Researcher: The target is the DALR anticodon-binding domain-containing protein from Oenococcus oeni.

Target sequence: TGVTFVDEEACPIVSRLSAYPEMIKRAWQLREPSIVAKYLLSLARDFNSYYAHTKILVNNEKMQSRLSLVQGVCSVLKSGLNLLGVSAPNQM

Starting minibinder: MDDFLSKAEAALYALAEDDDDDDDAEALLGLVLRVGLYDALQNGDEEGLDRLLEIARKFPGGSRKFVRRIVREIDEEFEEFRRRRRR

Backbone model:
């Protein structure tokens, strides 16, 4: 379904999340897990900035979109950390 | 959530050992803490919440003021939302 950006401050995060599958494809093709780590760090900076300027739990027309964004970030974080965890122990 | 928290902790410690990128470790902690607190509070996962806060308290690369500020901000947001829902 089409995604409507309900606030301008969410755009960097939506863009970052949309790039996740391609980032994973490149990290796998190049056998470089650092690409995943750098992506997660970029996502972290984007989200930390977003949260500093946005109250997510404000009961208005945009709240559900914000909660969906947080859930998307959570899913990508869990997936990316899982991939890093599989790679990191083996490189010791 | 438990398996993911263990992996998040390992990733945070690996980043903290890298002298070149202290800011990277704090940025990741901020994301983990914010997203993890939202997930735990939404689901009533008290065990996950306790473990997340323990990871944050033990993390050597992050400022303890930074961690306490994030936790307070999220807790206050949830309390305010609960008051407004009740109307």
């Amino acid at each position: 379904t089409g995604v409507t950006f309900v606030d301008e401050e969410a755009c960097p995060i939506v863009s970052r999340l949309s790039a996740y599958p391609e980032m994973i494809k490149r990290a796998w093709q190049l056998r470089e897990p650092s690409i995943v780590a750098k992506y997660l760090l970029s996502l972290a900076r984007d989200f930390n900035s977003y949260y500093a300027h946005t109250k997510i739990l404000v009961n208005n027309e945009k709240m559900q979109s914000r909660l969906s964004l947080v859930q998307g970030v959570c899913s990508v974080l869990k997936s990316g950390l899982n991939l890093l965890g599989v790679s990191a122990p083996n490189q010791m | 959530m438990d398996d993911f928290l263990s992996k998040a902790e390992a990733a945070l410690y690996a980043l903290a050992e890298d002298d070149d990128d202290d800011d990277d470790a704090e940025a990741l902690l901020g994301l983990v803490l914010r997203v993890g607190l939202y997930d735990a509070l939404q689901n009533g996962d008290e065990e996950g919440l306790d473990r997340l806060l323990e990871i944050a308290r033990k993390f050597p690369g992050g400022s303890r003021k930074f961690v306490r500020r994030i936790v307070r901000e999220i807790d206050e947001e949830f309390e305010e939302f609960r008051r407004r829902r009740r109307r």

Modeller: All structures and outcomes here are computer predictions, based on how a model rates the interface, and none is measured.

Researcher: The first trial changes D to T at position 24, in the binder's second helix. What happens?

Modeller: The calculation disfavors it. D24 rests against target L41 and forms a salt bridge with target R45. Threonine keeps the L41 contact but offers the arginine only a neutral hydrogen bond, so losing the charge pairing is the likely cost. The starting design remains the running best.

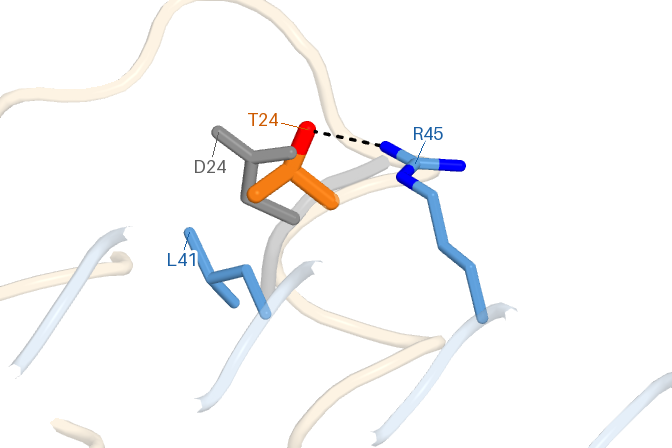
D to T at position 24 beside target L41 and R45, with the old side chain gray, the new one orange and target residues blue. Here and below, any dashes link polar atoms that lie close in one sampled model; the text counts only contacts that most of the models share.

Researcher: What about K to N at position 7, in the first helix?

Modeller: That is predicted to strengthen binding. The lysine lies against target N82, whereas the shorter, uncharged asparagine meets target L81. Binder E77 also gains a contact with target K55. A compact side chain may settle more easily here, and N7 goes into the running best.

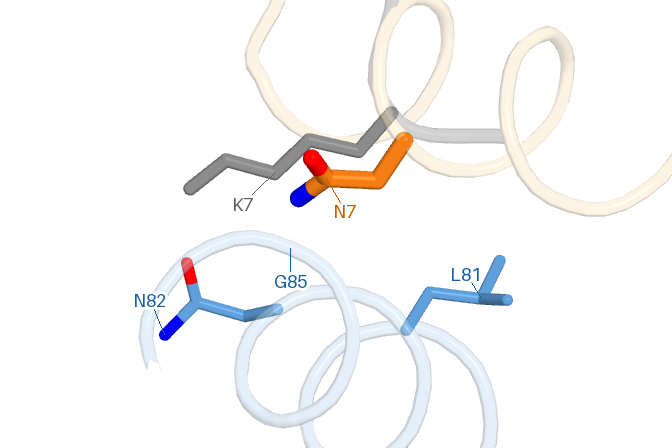
K to N at position 7, with target L81, N82 and G85.

Researcher: And V to A at position 35, in the second helix?

Modeller: It is inferior by the score, so valine stays. V35 touches target F47 and C74, but alanine reaches only C74, probably leaving this hydrophobic patch underfilled. Binder Y38 picks up target L67, while binder E77 and E80 both lose target K55.

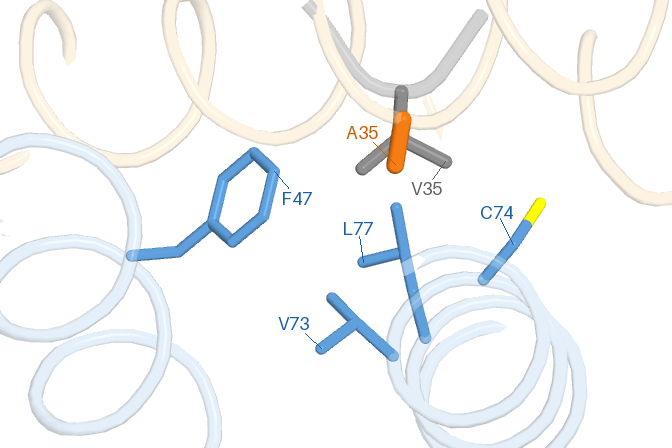
V to A at position 35, with target F47, V73, C74 and L77.

Researcher: Suppose we combine F to Y at position 4, L to I at 53 and R to W at 84.

Modeller: The combination is predicted to be advantageous, and all three changes join the running best. In the fourth helix, R84 only grazes target V58. Tryptophan spreads its broad ring across target L57, V58, N59 and M63 and hydrogen-bonds to the L57 backbone. In the first helix, Y4 keeps target K78 but gives up the phenylalanine's contacts with L77 and L81. Position 53, in the third helix, has no lasting target contact either way. The tryptophan is the most plausible contributor, though this trial cannot separate the three.

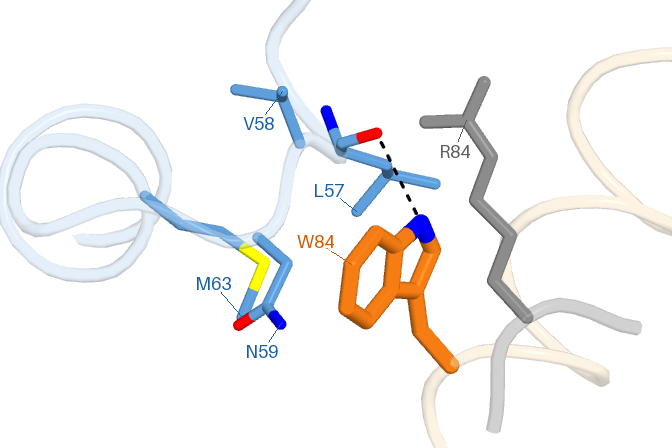
R to W at position 84, with the old binder laid onto the new pose beside target L57, V58, N59 and M63.

Researcher: How about A to M at position 14, R to K at 34 and V to A at 35?

Modeller: This set is predicted to be severely damaging and is dropped. M14, in the first helix, finds target L84. In the second helix, K34 retains arginine's contacts with target N48 and Y51 and adds F47, but A35 loses target F47 and V73. Binder L31 also loses its backbone hydrogen bond with target N48. Alanine at 35 was already unfavorable alone, so it probably shares the blame.

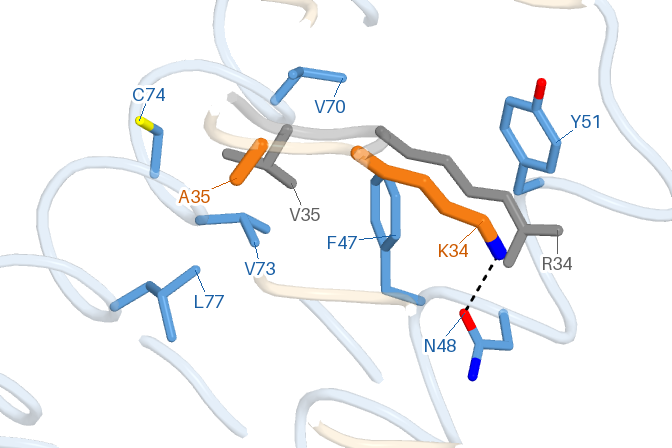
R to K at position 34 and V to A at 35, with target F47, N48, Y51, V70, V73, C74 and L77.

Researcher: What if A to M at position 14 and R to K at 34 come with Y to R at 13?

Modeller: The calculation disfavors that too, and the running best stands. Neither residue at 13 holds a target contact, M14 now reaches target N90, and K34 again touches target F47, N48 and Y51. Elsewhere, binder Y38 leaves target L67, and target L57 loses binder E80 and its hydrogen bond with binder W84. Those losses may matter, but I cannot assign them to one change.

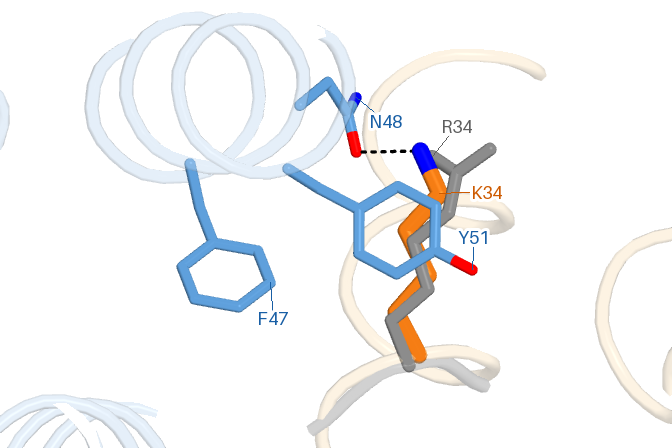
R to K at position 34, with target F47, N48 and Y51.

Researcher: Does D to E at position 39, in the second helix, make a difference?

Modeller: Binding is predicted to weaken, so D39 stays. Both acids lie against target C74 and form a salt bridge with target K78, which means the contacts do not explain the result. The longer, more flexible glutamate may simply be harder to hold in place.

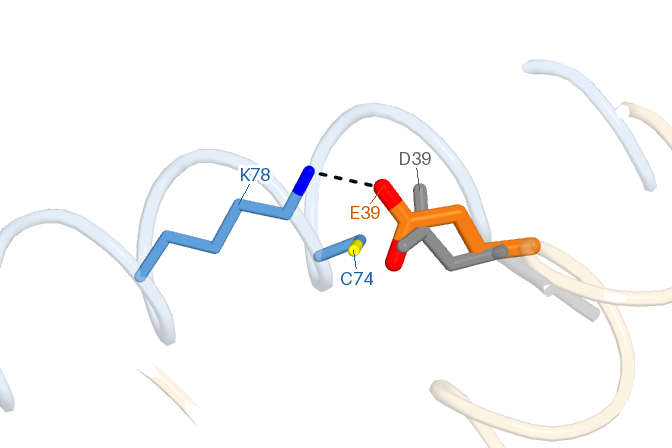
D to E at position 39, with target C74 and K78.

Researcher: What does R to K at position 34 do by itself?

Modeller: It is inferior by the score, and arginine is retained. Lysine still hydrogen-bonds to target N48, touches Y51 and adds F47. However, binder L31 loses its hydrogen bond with target N48. Binder Y38 also leaves target L67 and binder E80 leaves target L57, as in both earlier lysine variants. Arginine's flat, branched tip may seat the binder in a way that positive charge alone cannot.

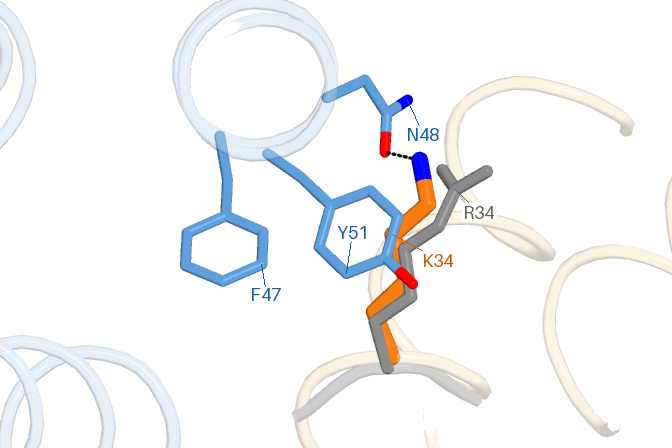
R to K at position 34 as a single change, with target F47, N48 and Y51.

Researcher: Take A to M at position 14, D to E at 18 and A to D at 27.

Modeller: Together they are predicted to be damaging, and none is kept. Neither M14 nor the loop residue E18 engages the target steadily. In the second helix, D27 preserves alanine's contact with target R45 and its backbone hydrogen bond with target N48, and adds a salt bridge to R45. Binder E80 loses target L57, but otherwise the contacts give little reason for the decline.

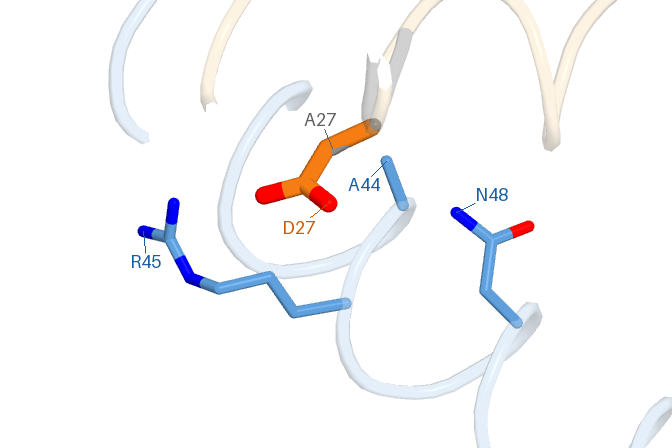
A to D at position 27, with target A44, R45 and N48.

Researcher: And A to D at position 27 with F to M at 81 and W to N at 84?

Modeller: The calculation disfavors this variant, leaving the running best as it is. D27 again pairs with target R45, and M81, in the fourth helix, keeps target L57 and adds M63. The small, polar N84 holds none of the tryptophan's contacts with target L57, V58, N59 and M63. Uncovering that patch is a likely cost, although the change is not isolated.

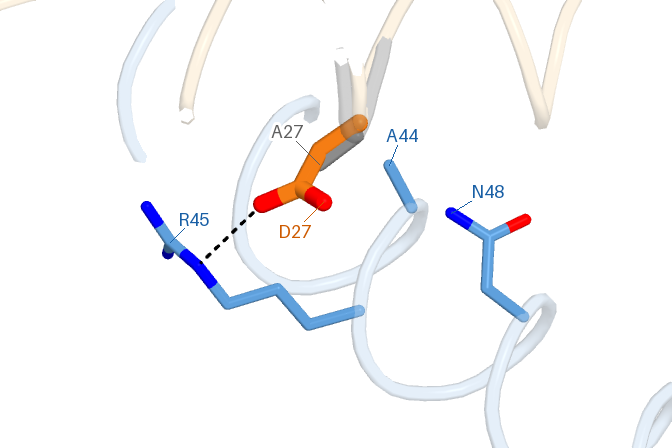
A to D at position 27, with target A44, R45 and N48.

Researcher: How does E to Q at position 77, in the fourth helix, fare?

Modeller: It is predicted to weaken binding, so we keep glutamate. E77 only brushes target Y51 and L57, whereas glutamine hydrogen-bonds to Y51 and settles against L57. Meanwhile, binder E80 and W84 both lose L57, including the tryptophan's hydrogen bond. The local gain seems to come at the expense of more useful contacts along the helix.

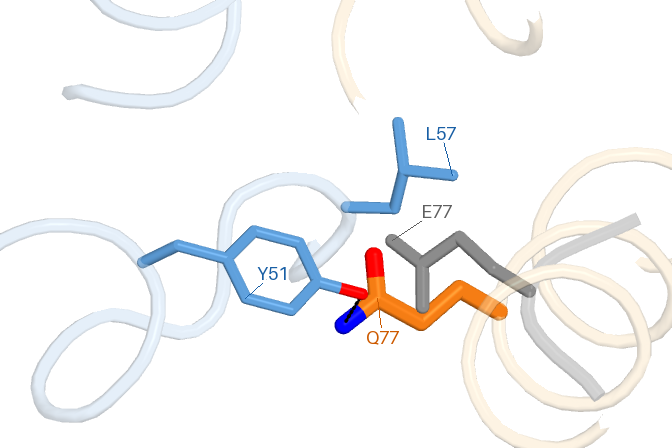
E to Q at position 77, with target Y51 and L57.

Researcher: What about A to D at position 27 alone?

Modeller: That is predicted to be tolerated, with essentially no difference, and alanine stays in the running best. The salt bridge to target R45 forms, while binder W84 loses its hydrogen bond with target L57. Binder D24 already pairs with R45, so another acid may add little. This suggests that the declines in the two combinations with D27 involved the accompanying changes.

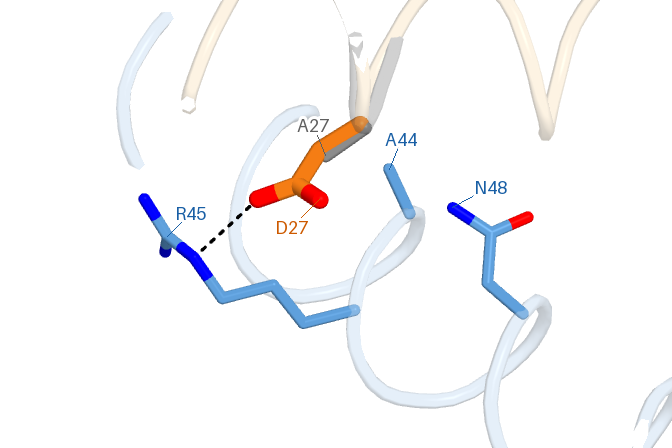
A to D at position 27 as a single change, with target A44, R45 and N48.

Researcher: Consider A to F at position 8, D to N at 24 and L to Q at 28.

Modeller: These are strongly disfavored by the calculation and discarded. The model cannot place the binder reliably, so there are no new contacts to interpret. In the running best, A8 sits at the edge of target L81, and L28 lightly touches target L41 and A44. Added bulk at 8, lost charge at 24 and a polar group facing a hydrophobic surface at 28 could each contribute.

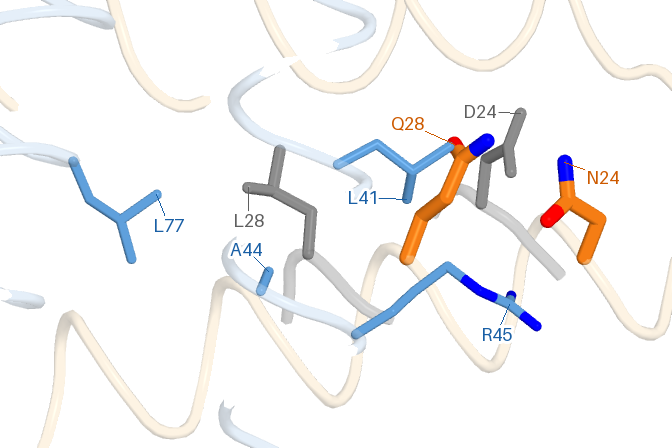
D to N at position 24 and L to Q at 28, with target L41, A44, R45 and L77.

Researcher: What follows from N to F at position 7, D to Q at 24 and E to F at 77?

Modeller: The variant is far inferior by the score and is set aside. F7 extends from target L81 to N82 and G85, and F77 lies on target L57. But Q24 keeps only target L41, and binder A27 also loses target R45. Binder E80's contact and W84's hydrogen bond with target L57 disappear as well. The added aromatic contacts apparently do not compensate, though no single change can be blamed.

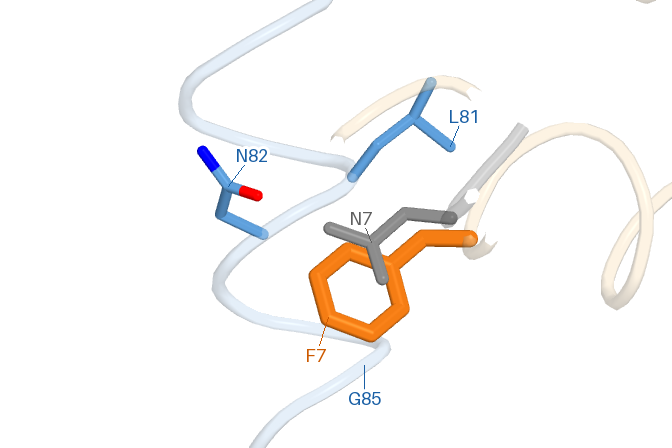
N to F at position 7, with target L81, N82 and G85.

Researcher: And A to K at position 8, V to N at 32 and E to R at 73?

Modeller: They are predicted to be highly damaging, and none carries forward. No trustworthy bound arrangement emerges. The original residues make only glancing contacts: A8 with target L81, V32 in the second helix with target L77, and E73 in the fourth with target Y51. Charged or polar groups beside those leucines may fit poorly, or the charge reversal may disturb the binder, but both are conjecture.

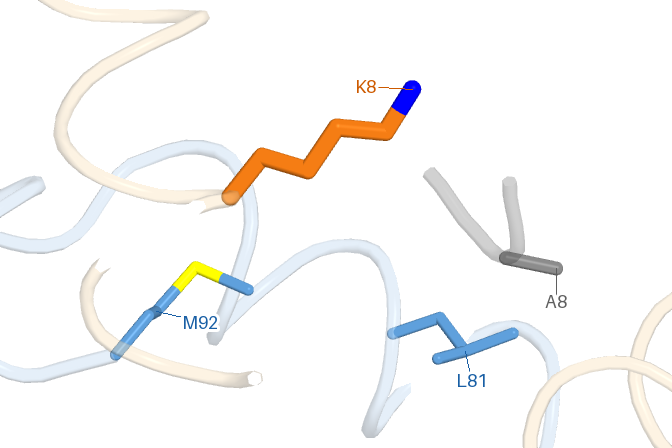
A to K at position 8, with the variant laid onto the earlier design's pose beside target L81 and M92.

Researcher: How about D to Y at position 23, D to E at 24 and E to W at 80?

Modeller: Predicted binding weakens, so these are not adopted. Y23 lacks the aspartate's faint contact with target R45. E24 keeps target L41 but forms no salt bridge despite its charge, hinting that length matters too. W80 touches target L57 as glutamate did, while binder W84 loses that residue, perhaps through competition between the rings. Their separate effects are unresolved.

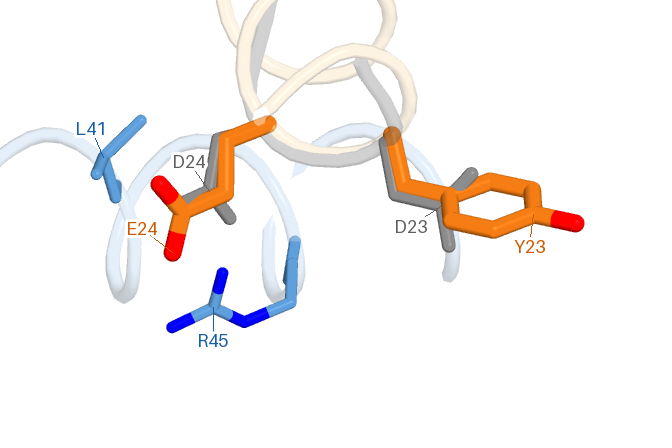
D to E at position 24 and D to Y at 23, with target L41 and R45.

Researcher: Which design comes out best overall?

Modeller: The one carrying K to N at position 7, F to Y at 4, L to I at 53 and R to W at 84. It is far superior to the start by the score, and its interface is predicted with confidence.

Final sequence: MDDYLSNAEAALYALAEDDDDDDDAEALLGLVLRVGLYDALQNGDEEGLDRLIEIARKFPGGSRKFVRRIVREIDEEFEEFRRWRRR

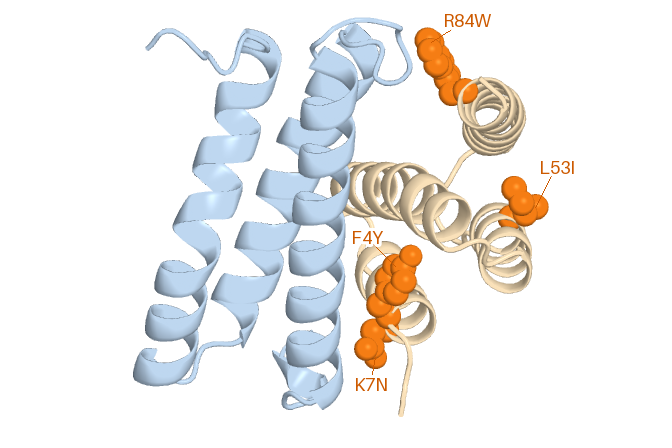
The whole final complex, with the target pale blue, the binder pale orange and side chains that differ from the start as orange spheres.

Researcher: What does this target want from a binder?

Modeller: The predictions favor a second helix with a hydrophobic center and polar partners around it. Binder L31 covers target L43, A44, F47 and L77; V35 covers F47, V73 and C74; and Y38 covers I56, L57, L67 and V70. Of these, only 35 was varied, and valine outperforms alanine. Short acids suit binder positions 24 and 39, facing target R45 and K78. Arginine suits 34, beside target N48 and Y51, and binder Q42 hydrogen-bonds to target Q71.

In the first helix, asparagine is preferred to lysine at 7. In the fourth, E80, F81 and W84 gather around target L57, with a large aromatic at 84 looking useful, though never tested alone.

The calculations argue against shrinking 35, removing the charge at 24, lengthening the acid at 39, or placing lysine at 34 or glutamine at 77. An extra salt bridge or hydrogen bond brings no predicted gain here when established contacts are lost alongside it.